Q: The target is an XRE-family helix-turn-helix domain from a DNA-binding transcriptional regulator of Flavobacterium terrigena: MFTCKTNIKINIDIMSIDLQEIELYQKLIGLKVKELRVARNMSQNDLAFLCELDKQSISRIERGKTNITLKTSLILSKAFNVKIYDFYNIDVK

The starting binder is a nanobody: QVQLQESGGGLVQPGGSLRLSCAASGSPISKYFLGWYRQPPGKQREWVATIHPDGSTNYADSVKGRFAISRDNAKNTVYLQMNDLKPEDTAVYYCNANYRRKISWGQGTQVTVSS

Computed backbone of the complex, before any changes:
């Protein structure tokens, strides 16, 4: 078995990610969720109940503080009756 | 799981009224968020009105003051009274029931507002 240190450096460099871009997408998706909820005159509690999530989870999503899963995106799309892609149809500047 | 069947759609003149009914079976409607949605020709389905388990109601701005959602738990039926109908209200209207990710839809009823 070869030493791990050199491979670890190379793997870290190749696999680097832009955390600021991830945070930007999380905020834009959260704004879309809030837009859909407010347009339907739902409270965060209403949406939480319909999605079987707690209100804190809805609040974190809307503030862009969580990386939502595909499962959560699907649950939200059904609660709003929109296409799942509507959350990801985002114009990044 | 609840099954839903809409009725009461039809052709109506502008300014007219219709009452849509949504008969439910398989479960009591009293615990559900119940709603009406509509799909205008060539457009996506859009929310119209909701009635909550506690009886409170919410409406889309485009129908507020003209439409009224209600329910009769004894008949297991939800209603949409539509007044002062306009050509832009033309759509297939769908009844919806939602309880903790358990979502049911009716098959829809056509409403056409035309002179």
């Amino acid at each position: 078995m070869f030493t791990c240190k050199t491979n670890i450096k190379i793997n870290i460099d190749i696999m680097s990610i832009d955390l600021q871009e991830i945070e930007l997408y999380q905020k834009l998706i959260g704004l879309k969720v809030k837009e859909l909820r407010v347009a339907r005159n739902m409270s965060q509690n209403d949406l939480a109940f319909l999605c079987e999530l707690d209100k804190q989870s809805i609040s974190r999503i809307e503030r862009g503080k969580t990386n939502i899963t595909l499962k959560t995106s699907l649950i939200l799309s059904k609660a709003f009756n929109v296409k799942i892609y509507d959350f990801y149809n985002i114009d990044v500047k | 799981q609840v099954q839903l069947q809409e009725s009461g759609g039809g052709l109506v003149q502008p300014g007219g009224s219709l009452r849509l009914s949504c008969a439910a079976s398989g479960s009591p409607i009293s615990k559900y968020f119940l709603g009406w949605y509509r799909q205008p020709p060539g457009k996506q389905r859009e929310w119209v009105a909701t009635i909550h388990p506690d009886g409170s109601t919410n409406y889309a701005d485009s129908v507020k003051g003209r439409f009224a959602i209600s329910r009769d738990n004894a008949k297991n039926t939800v209603y949409l009274q539509m007044n002062d109908l306009k050509p832009e209200d033309t759509a297939v209207y769908y009844c919806n029931a939602n309880y903790r990710r358990k979502i049911s839809w009716g098959q829809g009823t056509q409403v056409t507002v035309s002179s």

Numbering each chain sequentially, where do they meet?

A: On a largely helical surface, where the target's F49 and L50 offer a hydrophobic patch near acidic D46 and E52, with N41 and N81 in loops. The nanobody uses its CDR loops and some framework. All structures and binding effects here come from computation, not experiment.

Q: The first variant makes N58G in the binder's CDR2 and Y99D in CDR3. N58 touches the target's N41, and Y99 its F49. What happens?

A: The predicted effect is negative, with no reliable placement on the target. Glycine removes a side chain, and aspartate probably suits F49 less than an aromatic ring does.

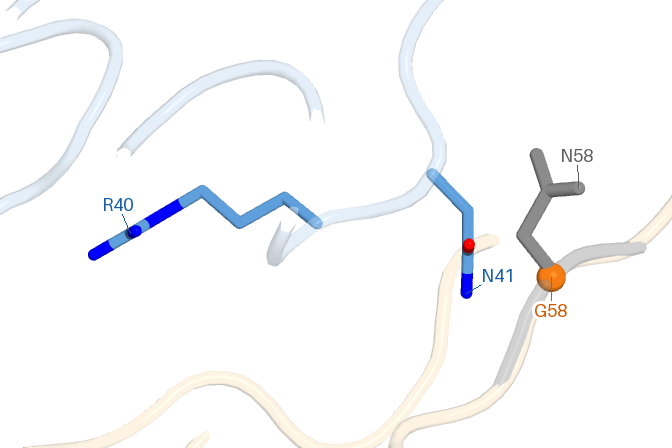
N58G near target R40 and N41, overlaid on the earlier pose, with the old side chain gray, the new residue orange and the target blue. Only one of the repeated predictions is pictured each time, with dashes for its possible hydrogen bonds; some don't hold up in repeat predictions, and the text doesn't count them.

Q: What about R100L with R101Y in CDR3? Both arginines form salt bridges to the target's E52. R100 also touches F49, while R101 hydrogen-bonds to the L50 and C51 backbone and reaches I75, near like-charged K71.

A: This has a negative predicted effect and an uncertain pose. Losing both positive charges beside E52 is a plausible cause.

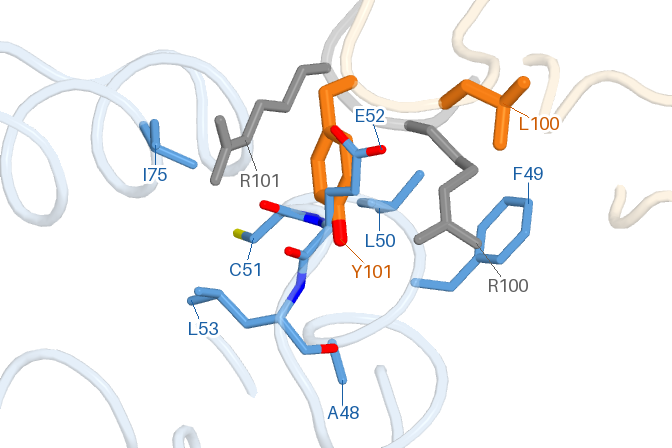
R100L and R101Y overlaid on the earlier pose, with target F49, L50 and E52.

Q: And R100W with I103N? The binder's I103, also in CDR3, rests against target K78.

A: The prediction is negative, and the complex is poorly defined. Tryptophan cannot supply R100's charge, and asparagine may suit K78's hydrocarbon stem less than isoleucine.

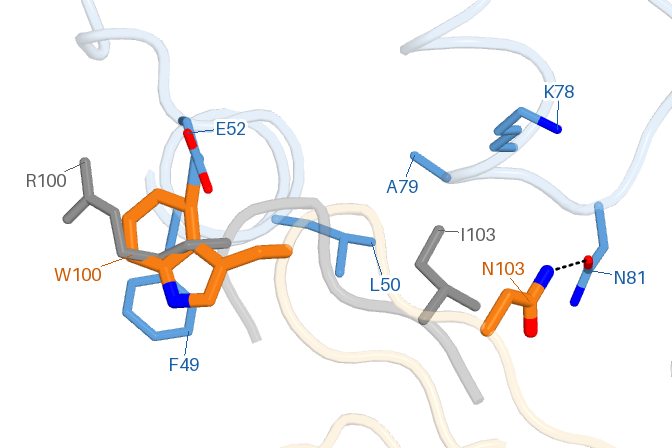
R100W and I103N with target F49, E52 and K78.

Q: The binder's F33, in CDR1, lies against target D46, F49 and L50. How does F33L do with R100L?

A: Its predicted effect is negative, without a dependable pose. Leucine may cover the patch less fully, though the charge lost at 100 could equally matter.

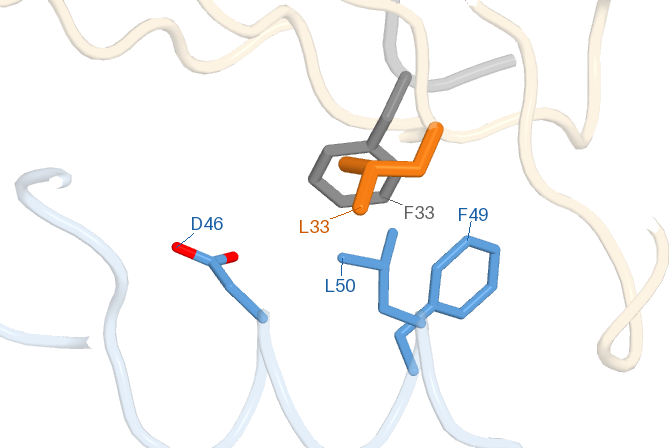
F33L with target D46, F49 and L50.

Q: Suppose F33L comes with R101H, at the arginine spanning target L50 to E52?

A: That comes out negative in the prediction, with no settled placement. Histidine is shorter and mostly neutral, so probably replaces the salt bridge poorly.

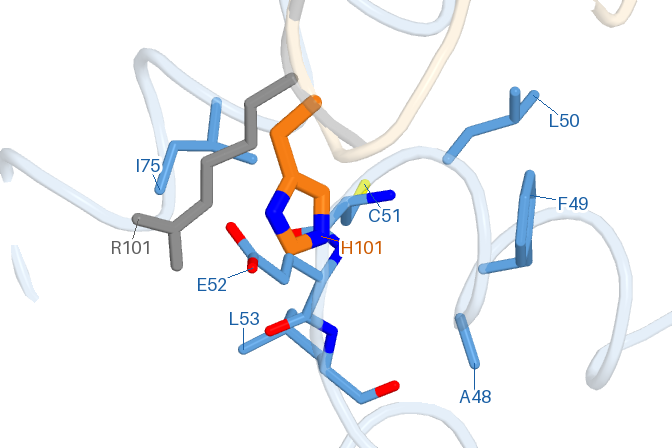
R101H overlaid on the earlier pose, with target L50, C51, E52 and I75.

Q: What if N58Y puts a ring beside target N41, while R101S shortens the side chain at E52?

A: The predicted effect is negative, and the binding geometry is unclear. Serine lacks arginine's reach and charge; the tyrosine's share is unknown.

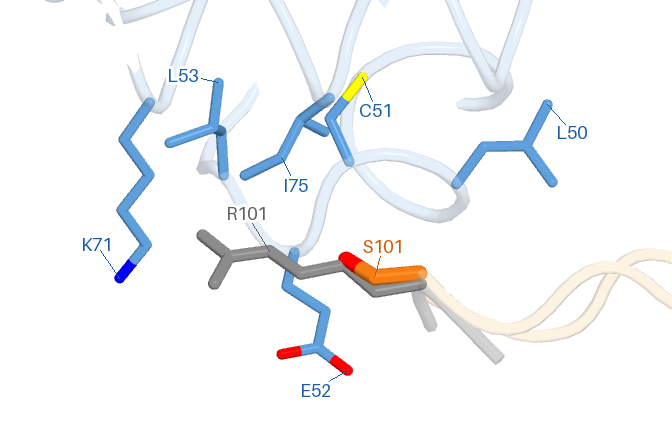
R101S with target C51, E52, K71 and I75.

Q: How about F33I at the hydrophobic patch, with R100E facing target E52?

A: The prediction is negative here, with no trustworthy pose. Glutamate likely turns attraction to E52 into repulsion, and the ring at 33 is gone too.

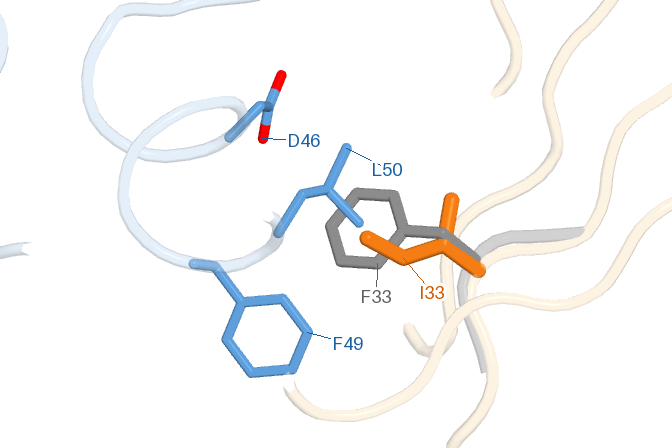
F33I overlaid on the earlier pose, with target D46, F49 and L50.

Q: The binder's Y59, in CDR2, hydrogen-bonds to target N41 through its backbone. What does Y59W do with R101S?

A: The pair's predicted effect is negative, and its placement doubtful. A backbone bond need not depend on the side chain, so suspicion falls more on losing R101.

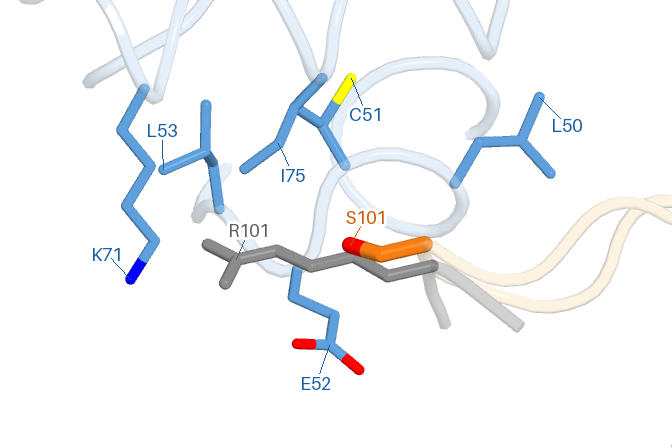
R101S with target L50, C51, E52 and I75.

Q: Take R100G with R101Q, changing both of target E52's salt-bridge partners?

A: Negative is the predicted effect, with the pose unresolved. Glutamine can hydrogen-bond but is uncharged, and glycine offers F49 no side chain.

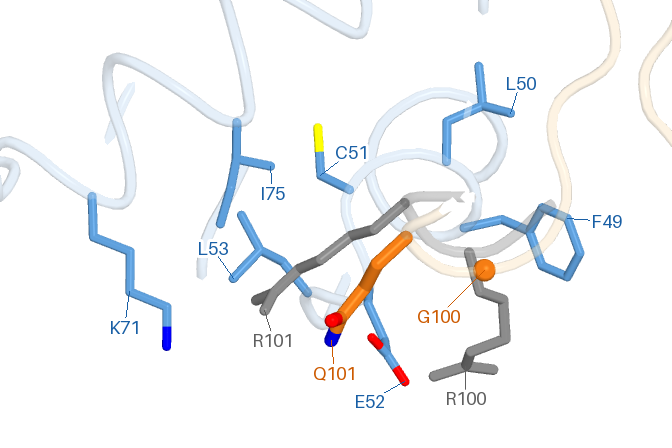
R100G and R101Q overlaid on the earlier pose, with target F49, C51 and E52.

Q: F33Y and R101K keep a ring by target L50 and a charge by E52. How do they fare?

A: The predicted effect is negative, and no convincing pose emerges. Lysine may not reproduce arginine's hydrogen bonding, or the added hydroxyl may fit badly.

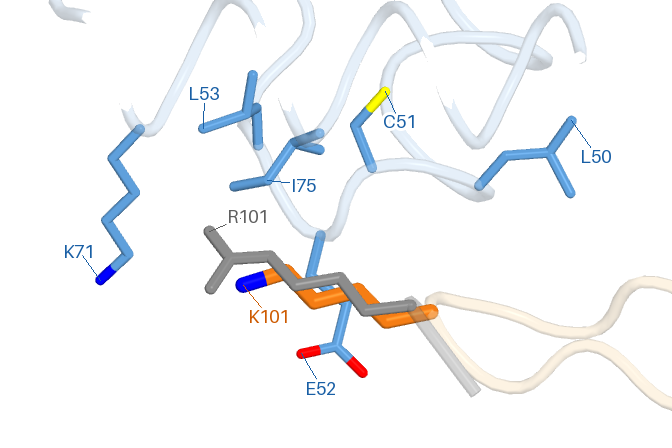
R101K with target C51, E52, K71 and I75.

Q: The binder's S56, in CDR2, has no steady contact. What about S56R with R100K, beside target F49 and E52?

A: The predicted effect is positive, making this the best design so far. R56 forms a salt bridge with D46 and hydrogen-bonds to N41's backbone. K100 still touches F49 and E52, without the salt bridge. The binder's R45 gains a hydrogen bond to N81, while its N98 loosens from L50. Engaging D46 likely helps, though neither edit appears alone.

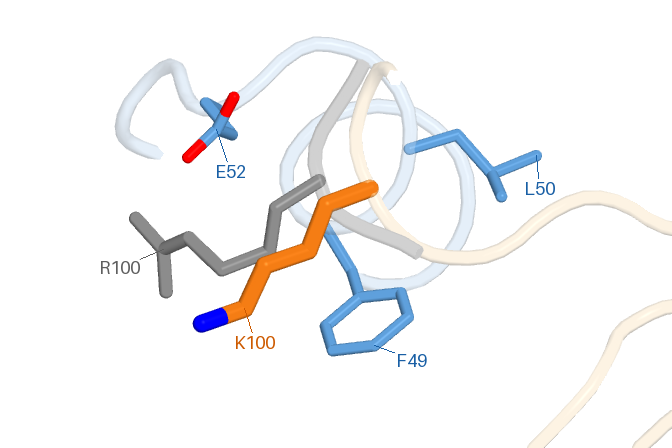
R100K with target F49, L50 and E52.

Q: Carrying those forward, what of F33R at the hydrophobic patch and R101S at target E52?

A: The prediction is strongly negative, with no credible placement. The pair plausibly costs both hydrophobic packing and a salt bridge.

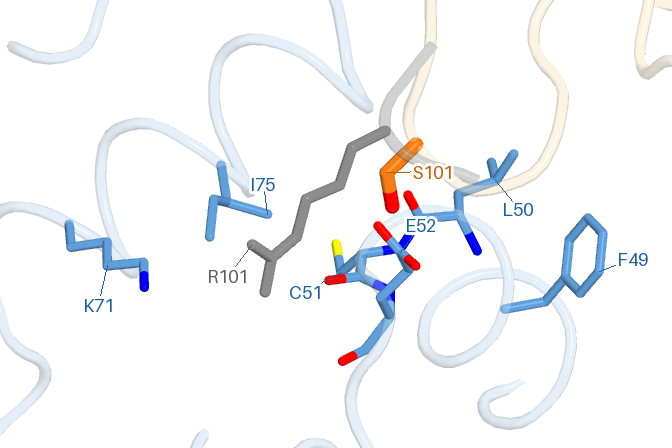
R101S overlaid on the earlier pose, with target C51, E52 and I75.

Q: And R56G with I103E, changing the binder's contacts with target D46, N41 and K78?

A: This has a large negative predicted effect, leaving the pose uncertain. Glycine cannot make R56's side-chain bonds, and any attraction between glutamate and K78 apparently fails to compensate.

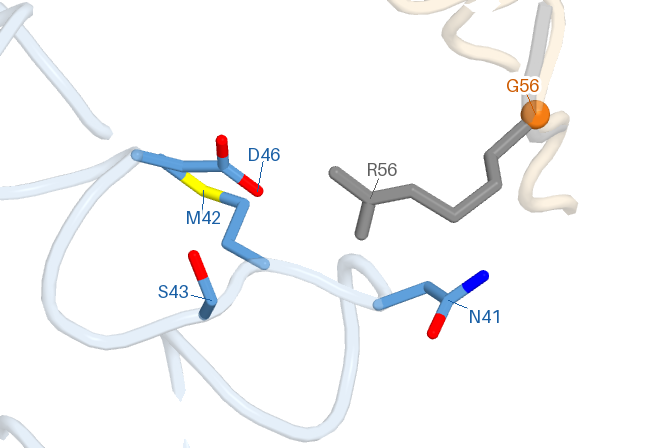
R56G overlaid on the earlier pose, with target N41 and D46.

Q: In CDR3, N98 only grazes target L50 and A79, and Y99 touches F49. What do N98Q and Y99W bring?

A: A strongly positive predicted effect, so this becomes the best design so far. Q98 hydrogen-bonds to A79's backbone, W99 stays against F49, and the binder's T57 gains a backbone bond to N41. Glutamine's extra reach and tryptophan's broader ring may both contribute.

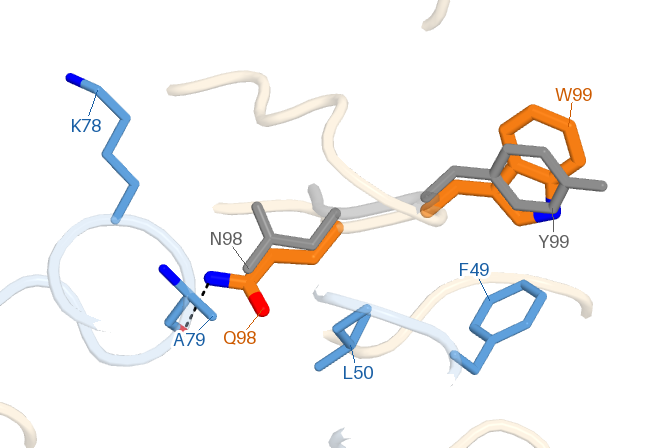
N98Q and Y99W with target F49, L50 and A79.

Q: On that design, what about T57Y in CDR2, whose backbone bonds to target N41, and K102R in CDR3, which has no steady contact?

A: The predicted effect is positive, and both join the best design so far. Y57 keeps the backbone bond and R102 makes no lasting contact, while the binder's H52 and N58 lose packing against M42 and N41, respectively. These contacts do not explain the gain.

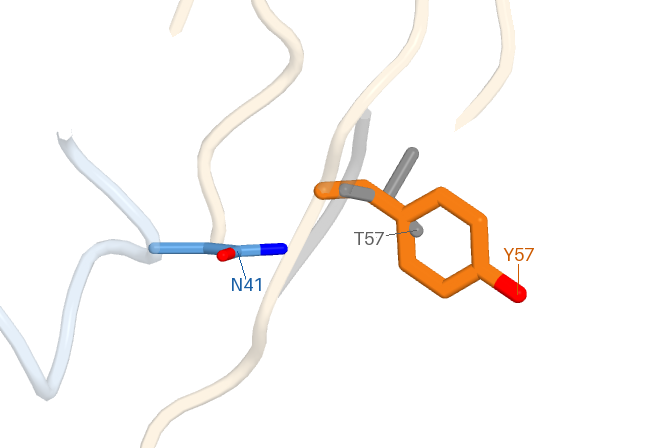
T57Y with target N41.

Q: What about F33N with R101T, replacing the ring at target D46, F49 and L50 and the arginine at E52?

A: The predicted effect is negative. N33 touches only L50. T101 keeps the backbone bond to L50 and hydrogen-bonds to E52, but loses the salt bridge and I75 contact. The binder's Q98 switches its bond from A79 to L50, and its H52 gains packing on N41 and M42. The smaller side chains probably cover too little.

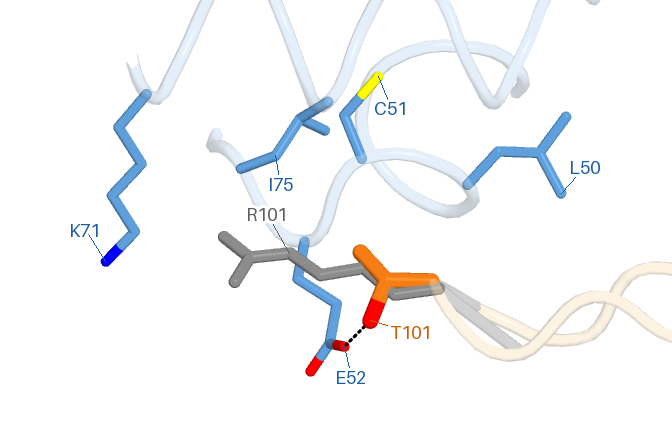
R101T with target L50, C51, E52 and I75.

Q: Which design is best overall?

A: The one carrying S56R, T57Y, N98Q, Y99W, R100K and K102R, predicted to be far better than the start, with a confidently modelled interface: QVQLQESGGGLVQPGGSLRLSCAASGSPISKYFLGWYRQPPGKQREWVATIHPDGRYNYADSVKGRFAISRDNAKNTVYLQMNDLKPEDTAVYYCNAQWKRRISWGQGTQVTVSS

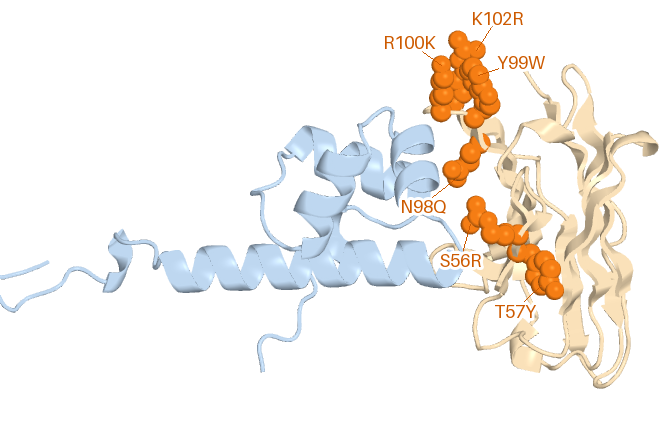
The final complex, target pale blue and binder pale orange, with changed side chains as orange spheres.

Q: What does this target want from a binder?

A: The predictions favor aromatic rings on its hydrophobic patch, F33 against F49 and L50 and W99 against F49, flanked by positive charges: R56 for D46, and K100 and R101 for E52. They also favor hydrogen bonds to its backbone, from the binder's H52, R56 and N58 along A39 to N41, Q98 at A79, and R101 at L50 and C51. The binder's I103 rests on K78, while framework Y37 and W105 meet N81, and W47 meets A39 and R40.

They disfavor replacing F33 or R101, removing the positive charge at 56 or 100, and putting acidic residues at 99, 100 or 103. Every edit came paired with another, so each position's importance remains an inference.